# Shaping a minibinder against a glutaredoxin family protein

The starting design is a 94-residue minibinder that lays its first helix across a helix and neighbouring strands of its target, a glutaredoxin family protein from an Actinomycetes bacterium.

Target sequence: MPEQIQLTLVVRQGCHLCEVAEGNLARVLGRFSEEYPDTGYEVELAEIDSSPEFQKYTDEIPVLLINGKQVAFWRIDEDRVFEQLRILV

Starting design: MKRKRRRSIIERLILLFFQLRRLARGEGAIVARLRNKLTPDGGAQVRIRITASPKDAEGFKEAVRLFARLLERRFPDLDIEVEIEARPEFEDEQ

Modelled complex:
């Protein structure tokens, strides 16, 4: 079975960096879907105040996890995240 | 400078569902799953999960379901699934 790619962007209400990160992530995933149309993934946007499992990241919001591992926080480098996804193909 | 960068449909849909978080305000989750009908025999599944308020869940779910159906007709290669989950705030076990 192919391994699932699971992304989680942990955010907080009223967070301007989170809005920017949401756009960066959406662009990366759009690019990834176009270049690797046979590779599936799941993306979750999780509100930290409603997500006790992510409390340890409270000082690093927004934080991006891929398969449970932190790959970026605060500012999302689109090229670096794309490369992290490409390695999992 | 006459050419704008095109956004993929997947990028636009992800942004749309991320924007829905701003309507939810707090308690619960919206889980939206975008499945590309080009799955293992020809494509990939995309799933989106978003936190939403429980009080707005039924009306919001209805609106999003209708919108997803319209998107599937416009983009027949997409399979769109939406789930809305209510999450309580942090509470101690009694």
């Amino acid at each position: 079975m192919p391994e699932q790619i699971q992304l989680t962007l942990v955010v907080r209400q009223g967070c301007h960096l989170c809005e920017v990160a949401e756009g960066n992530l959406a662009r990366v995933l759009g690019r990834f879907s176009e270049e690797y149309p046979d590779t599936g993934y799941e993306v979750e946007l999780a509100e930290i105040d409603s997500s006790p499992e992510f409390q340890k990241y409270t000082d690093e919001i927004p934080v991006l996890l891929i398969n449970g591992k932190q790959v970026a926080f605060w500012r999302i480098d689109e090229d670096r995240v794309f490369e992290q996804l490409r390695i999992l193909v | 400078m006459k050419r704008k960068r095109r956004r993929s449909i997947i990028e636009r849909l992800i942004l749309l569902f991320f924007q829905l978080r701003r309507l939810a305000r707090g308690e619960g989750a919206i889980v939206a799953r975008l499945r590309n009908k080009l799955t293992p025999d020809g494509g990939a599944q995309v799933r989106i999960r978003i936190t939403a308020s429980p009080k707005d869940a039924e009306g919001f779910k209805e609106a999003v379901r209708l919108f997803a159906r319209l998107l599937e007709r416009r983009f027949p290669d997409l399979d769109i699934e939406v789930e809305i989950e209510a999450r309580p705030e942090f509470e101690d076990e009694q």

The binder's Ile10, Ile14, Leu15 and Phe18 form a nonpolar face over a target surface that includes Ala26, Leu29, Gly30, Val43 and Leu45. Around it, the binder's Glu11, Arg21, Arg22 and Arg87 make salt bridges.

All structures and outcomes here come from computation, not from laboratory measurement. Each trial makes replacements in the best binder so far, called the parent, and is compared with it.

## 1. Glu11→Arg/Arg49→Gln

Is Glu11→Arg/Arg49→Gln predicted to make a weaker binder? No, predicted binding is about the same, and the parent stays.

Arg11 still rests on the target's Ala26 and Arg27 but cannot make glutamate's salt bridge to Arg27. Binder position 49 has no lasting contact either way. The binder shifts, and new contacts from its N-terminal loop to the target's Gly30 and Glu34 may offset the losses.

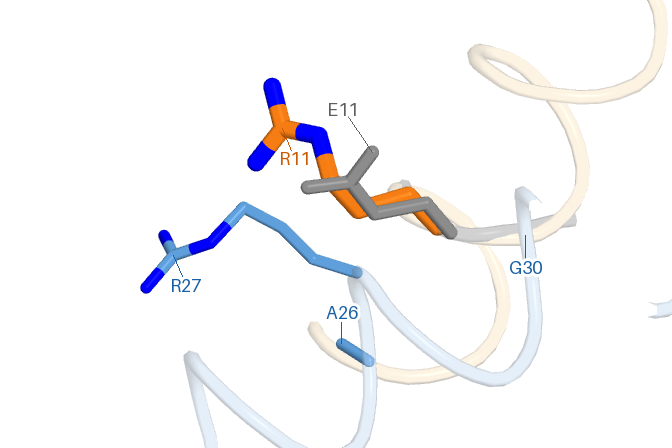
Glu11→Arg near target Ala26, Arg27 and Gly30, with the old side chain gray, the new one orange and target residues blue. In every panel, a dashed line is a polar contact in that particular model; the description keeps to bonds found in a majority of the models.

## 2. Ile10→Met/Arg35→Ile

Does Ile10→Met/Arg35→Ile leave predicted affinity as it is? No, predicted affinity increases, and both replacements are carried forward.

Ile10 touches the target's Gly30 and Ser33, while the longer, flexible Met10 keeps only Ser33. On the binder's first strand, Arg35 has no steady partner, but Ile35, a residue well suited to strands, lies against target Glu42. The binder also repositions, losing the salt bridges of its Arg21 and Arg87. This trial cannot divide the credit between the replacements.

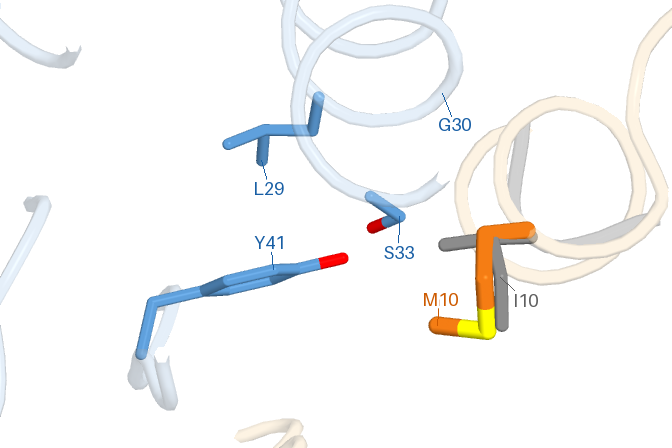
Ile10→Met with target Leu29, Gly30, Ser33 and Tyr41.

## 3. Leu38→Gly

Is modelled binding gained or reduced with Leu38→Gly? It is gained, and Gly38 joins the parent.

Leu38, in the first strand, only grazes Asp38 and Gly40 of a target loop. Glycine brushes the whole stretch from Pro37 to Gly40, and binder Arg21 recovers its salt bridges to target Glu22 and Glu47. A more flexible backbone may help the binder settle, though such light contacts do not establish the cause.

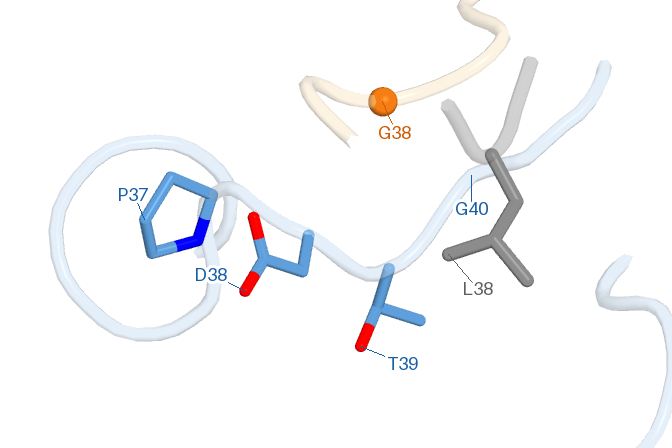
Leu38→Gly beside target Pro37, Asp38, Thr39 and Gly40.

## 4. Lys37→Leu

Is Lys37→Leu expected to make the binder stickier? No, it is expected to bind about as well, and Lys37 stays.

Either residue at this strand position merely skims target Gly40, so leucine probably finds little surface to bury. Elsewhere, binder Asn36 gains a hydrogen bond to target Ser33, while binder Arg33 loses a salt bridge to target Glu44.

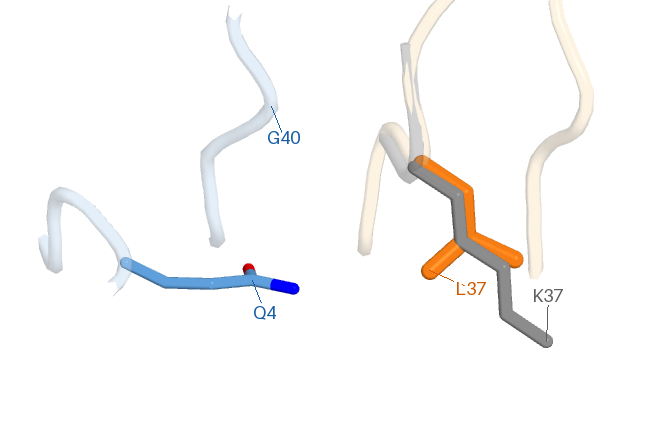
Lys37→Leu with target Gln4 and Gly40.

## 5. Asn36→Arg

Is computed binding increased, decreased or unchanged by Asn36→Arg? It is increased, and Arg36 is kept.

Asn36, in the first strand, engages only target Tyr41. Arginine preserves the backbone pairing and packing there, reaches the target's Ser33 and Pro37, and hydrogen-bonds to the backbone of Pro37 and Thr39. Its long stem and donor-rich tip seem well matched to the carbonyl oxygens of this loop.

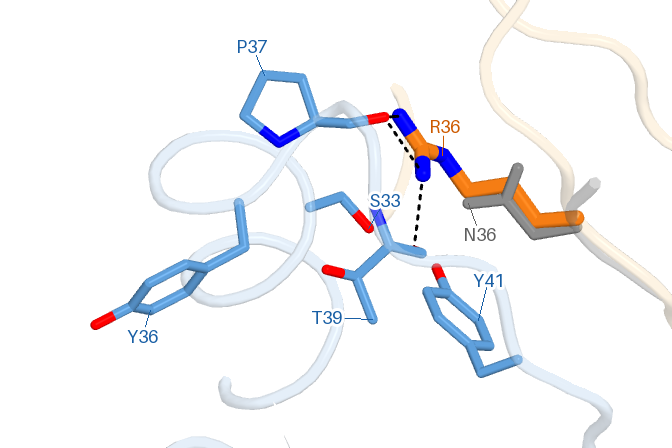
Asn36→Arg among target Ser33, Tyr36, Pro37, Thr39 and Tyr41.

## 6. Ile14→Leu/Leu34→Phe

If Ile14→Leu/Leu34→Phe is introduced, is binding predicted to drop? Yes, it is predicted to drop steeply, and neither replacement is kept.

In the helix, Leu14 meets the target's Ala26 and Leu29 just as isoleucine does. In the strand, Phe34 leans on target Tyr41 but lacks the backbone hydrogen bond that Leu34 makes with target Val43. That points toward position 34, although a paired change cannot settle the matter.

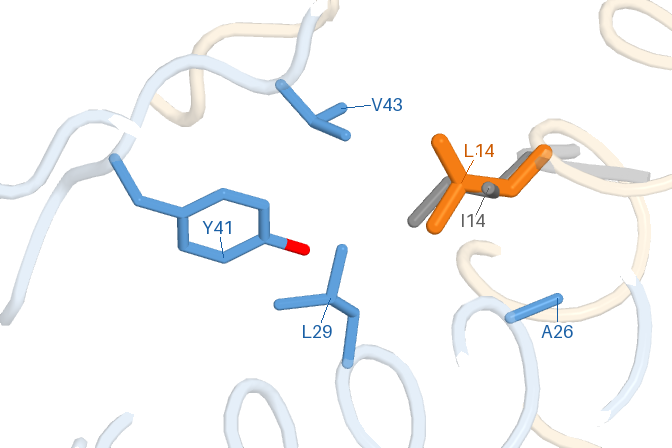
Ile14→Leu with target Ala26, Leu29, Tyr41 and Val43.

## 7. Arg3→Pro/Leu34→Phe

Does Arg3→Pro/Leu34→Phe weaken predicted binding? Yes, it is predicted to be far weaker, so the parent stands.

Binder position 3, in the N-terminal loop, has no stable contact before or after. Phe34 loses the bond to target Val43, and the binder shifts. Its Ala32, Arg33 and Ile35 lose their contacts with the target's Leu45, Glu44 and Glu42 respectively, suggesting that the strands are peeling apart.

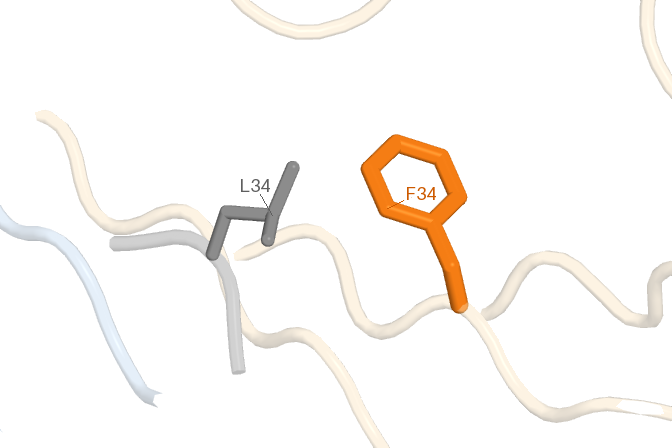
Leu34→Phe, with the old binder laid onto the new pose and no target residue near enough to draw.

## 8. Phe17→Trp

Does Phe17→Trp leave modelled affinity intact? No, modelled affinity falls sharply, and Phe17 is retained.

From the helix, Phe17 lightly touches target Val43, whereas the larger tryptophan presses against it. The backbone hydrogen bond between binder Ala32 and target Leu45 disappears, so the bulky ring may disturb the fit of the strands. New contacts from binder Arg22 to target Glu19 and binder Arg33 to target Glu44 do not compensate.

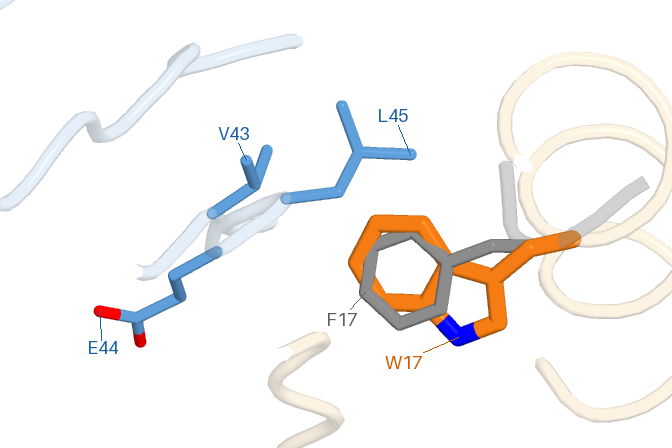
Phe17→Trp beside target Val43, Glu44 and Leu45.

## 9. Ile14→Leu/Phe17→Trp

Is predicted binding gained or reduced with Ile14→Leu/Phe17→Trp? It is greatly reduced, and the pair is set aside.

Leu14 holds on to the target's Ala26 and Leu29. Trp17 again sits against target Val43, and binder Ala32 again loses its backbone bond. Tryptophan alone brings the same changes, so it probably accounts for the loss, which leucine does not rescue.

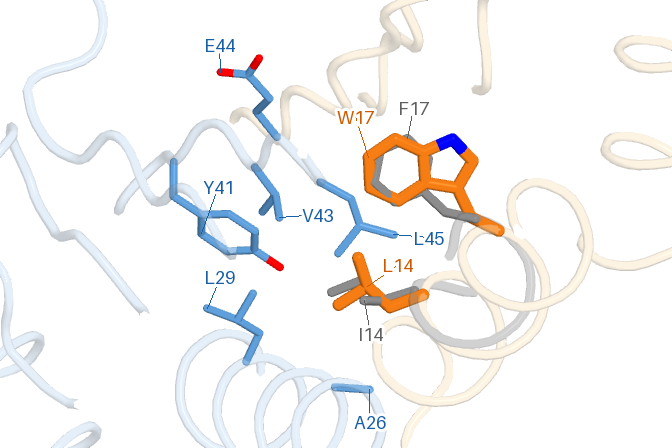
Ile14→Leu/Phe17→Trp with target Ala26, Leu29, Tyr41, Val43, Glu44 and Leu45.

## 10. Leu34→Phe

Is Leu34→Phe alone expected to make the binder stickier? No, it is expected to be much less sticky, and Leu34 stays.

The backbone bond to target Val43 goes, the binder moves, and the neighbouring strand contacts vanish as in trial 7. This replacement is therefore enough to explain the losses in trials 6 and 7. Phenylalanine has the same backbone groups as leucine, so the likely problem is a ring too large to fit while the strands stay paired.

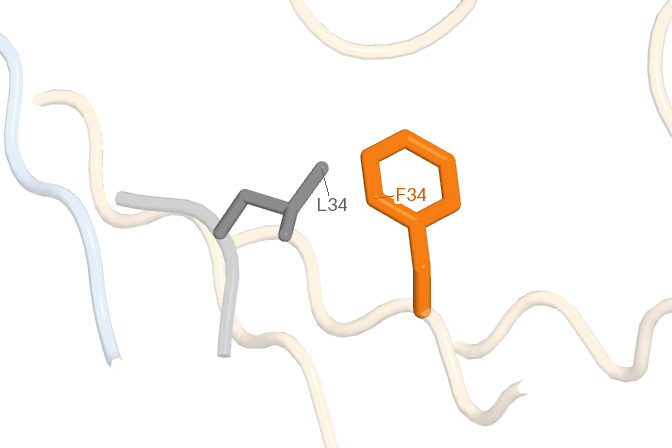
Leu34→Phe, with the old binder superimposed on the new pose and no target residue within drawing range.

## 11. Gly38→Met

Does Gly38→Met increase computed binding, decrease it or leave it unchanged? It leaves it essentially unchanged, and Gly38 remains.

Glycine's faint contact with target Pro37 gives way to methionine resting on target Asp38, while binder Arg36 loses touch with target Ser33. These changes may cancel. Since a long side chain is tolerated, small size alone is unlikely to explain glycine's advantage over leucine.

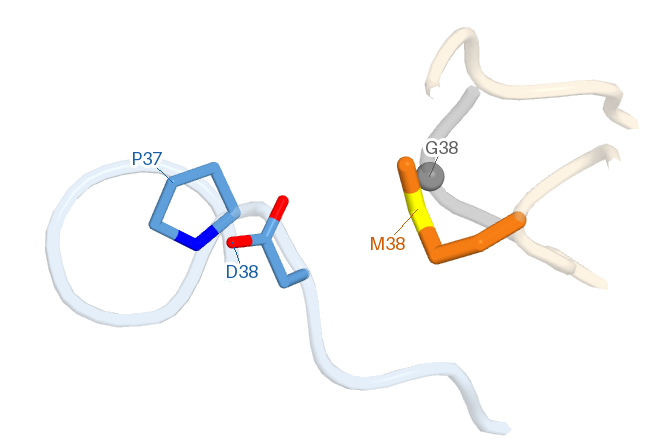
Gly38→Met next to target Pro37 and Asp38.

## 12. Arg3→Pro

With Arg3→Pro introduced alone, is binding predicted to drop? No, it is predicted to stay about level, and the parent is kept.

Neither residue holds a contact with the target, so this loop position appears tolerant of both lost charge and a stiffer backbone. The result supports Phe34 as the source of the damage in trial 7.

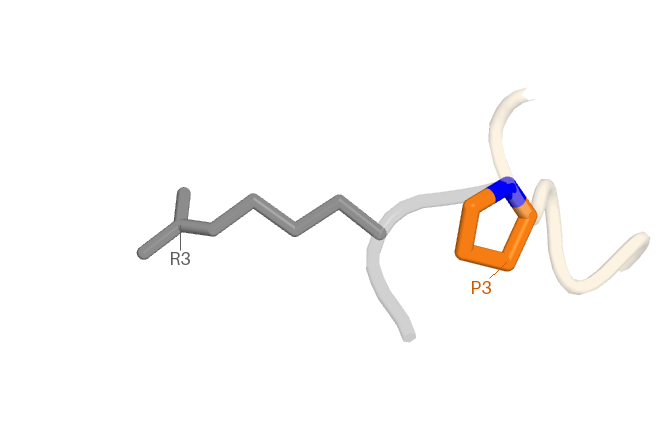
Arg3→Pro, with the old binder overlaid on the new pose and no target residue close enough to show.

## 13. Ile14→Leu

Is Ile14→Leu by itself predicted to make a weaker binder? No, predicted binding hardly moves, and Ile14 stays.

Both isomers cover the target's Ala26 and Leu29, a nonpolar patch that seems to accept either branching pattern. Added contacts from binder Phe17 to target Leu45 and binder Phe18 to target Ala26 bring no clear benefit.

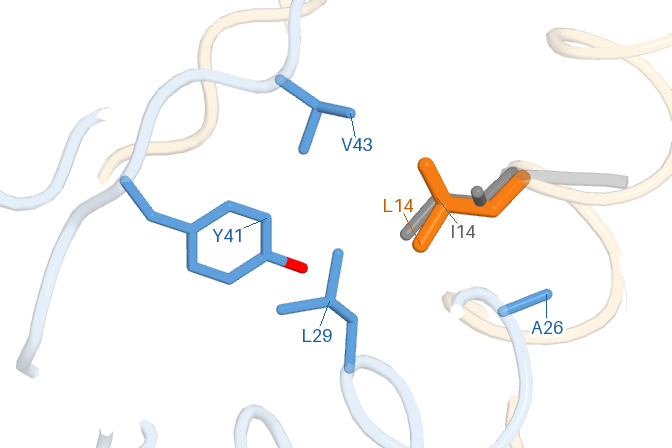
Ile14→Leu near target Ala26, Leu29, Tyr41 and Val43.

## 14. Met10→Ile

Does Met10→Ile leave predicted affinity intact? No, predicted affinity drops a long way, and Met10 is retained.

Restoring the original helix residue preserves the contact with target Ser33. Binder Ser8 comes away from target Gly30, while binder Arg33 gains packing against target Glu42. These modest changes do not explain so large a loss. Unbranched methionine may fit better between the helices, and the reversal suggests that it contributes to the gain in trial 2.

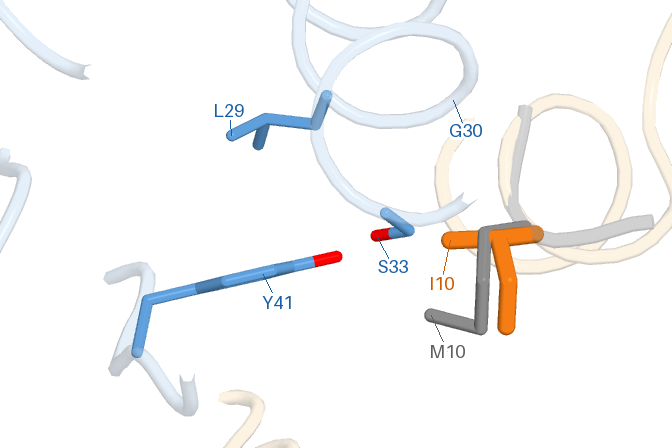
Met10→Ile with target Leu29, Gly30, Ser33 and Tyr41.

## 15. Glu89→Asp

Is modelled binding gained or reduced with Glu89→Asp? Neither; it is about the same, and Glu89 stays.

The replacement shortens a side chain in the binder's C-terminal loop while keeping its negative charge. Neither version steadily contacts the target, which probably explains the indifference.

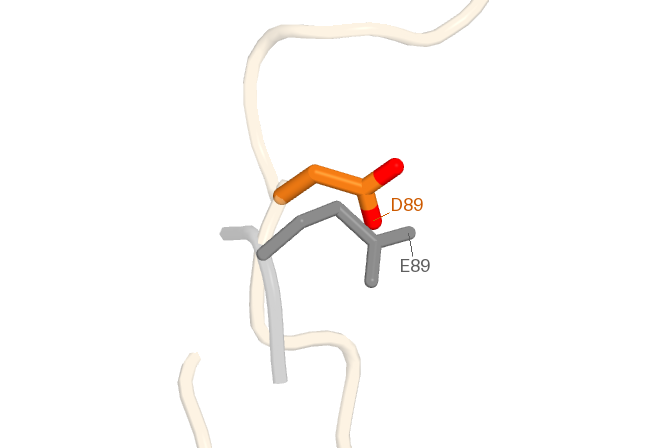
Glu89→Asp, with no target residue near enough to appear.

## 16. Arg25→Met

Is Arg25→Met expected to make the binder stickier? No, little change is expected, and the replacement is not carried forward.

In the loop after the binder's first helix, Arg25 only just reaches target Gln13. Methionine nestles against the target's Val11, Gln13, Leu45 and Glu47 and adds a backbone hydrogen bond to Gln13. However, binder Ala32 loses its backbone bond to target Leu45, which may offset the extra packing.

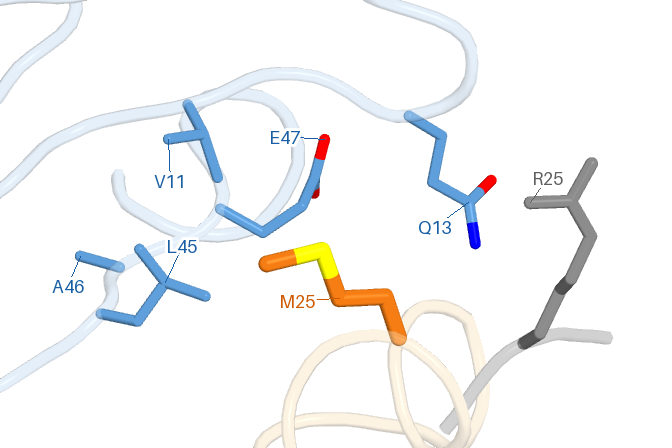
Arg25→Met among target Val11, Gln13, Leu45, Ala46 and Glu47.

## What this target wants from a binder

The best design is the one from trial 5, carrying Ile10→Met/Arg35→Ile/Asn36→Arg/Leu38→Gly. It is predicted to bind far better than the start, and its interface is modelled with confidence.

Final design: MKRKRRRSIMERLILLFFQLRRLARGEGAIVARLIRKGTPDGGAQVRIRITASPKDAEGFKEAVRLFARLLERRFPDLDIEVEIEARPEFEDEQ

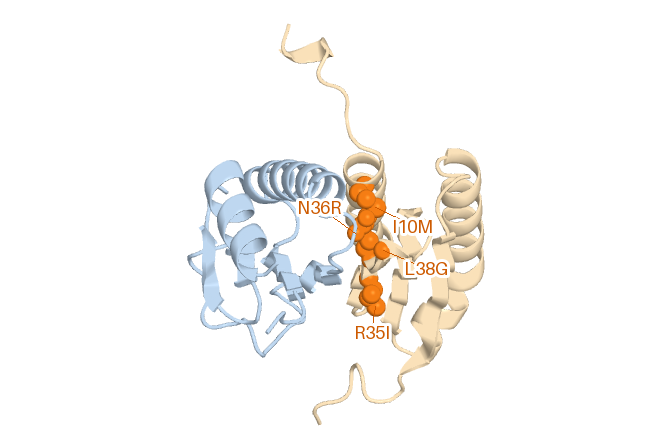
The whole final complex, with the target pale blue, the binder pale orange and side chains that differ from the start as orange spheres.

The predictions favor a binder that grips with both a helix and a strand. On the helix, they favor methionine over isoleucine at position 10, against target Ser33, and accept isoleucine or leucine at 14, over target Ala26 and Leu29. The binder's Leu15 and Phe18 extend this nonpolar face, and its Arg21 pairs with target Glu22 and Glu47, though no trial varies those three.

On the strand, binder Ala32, Leu34 and Arg36 make backbone hydrogen bonds with target Leu45, Val43 and Tyr41. The predictions favor arginine at 36, a long hydrogen-bond donor that reaches the target's loop, and glycine at 38, with methionine tolerated. Binder Ile35 rests on target Glu42, but its separate contribution is untested.

The replacements tried at binder positions 3, 11, 25, 37, 49 and 89 offer no clear predicted gain, even where they add contacts. Besides keeping Met10, the predictions chiefly favor avoiding extra bulk near the paired strands: phenylalanine rather than tryptophan at 17, and leucine rather than phenylalanine at 34.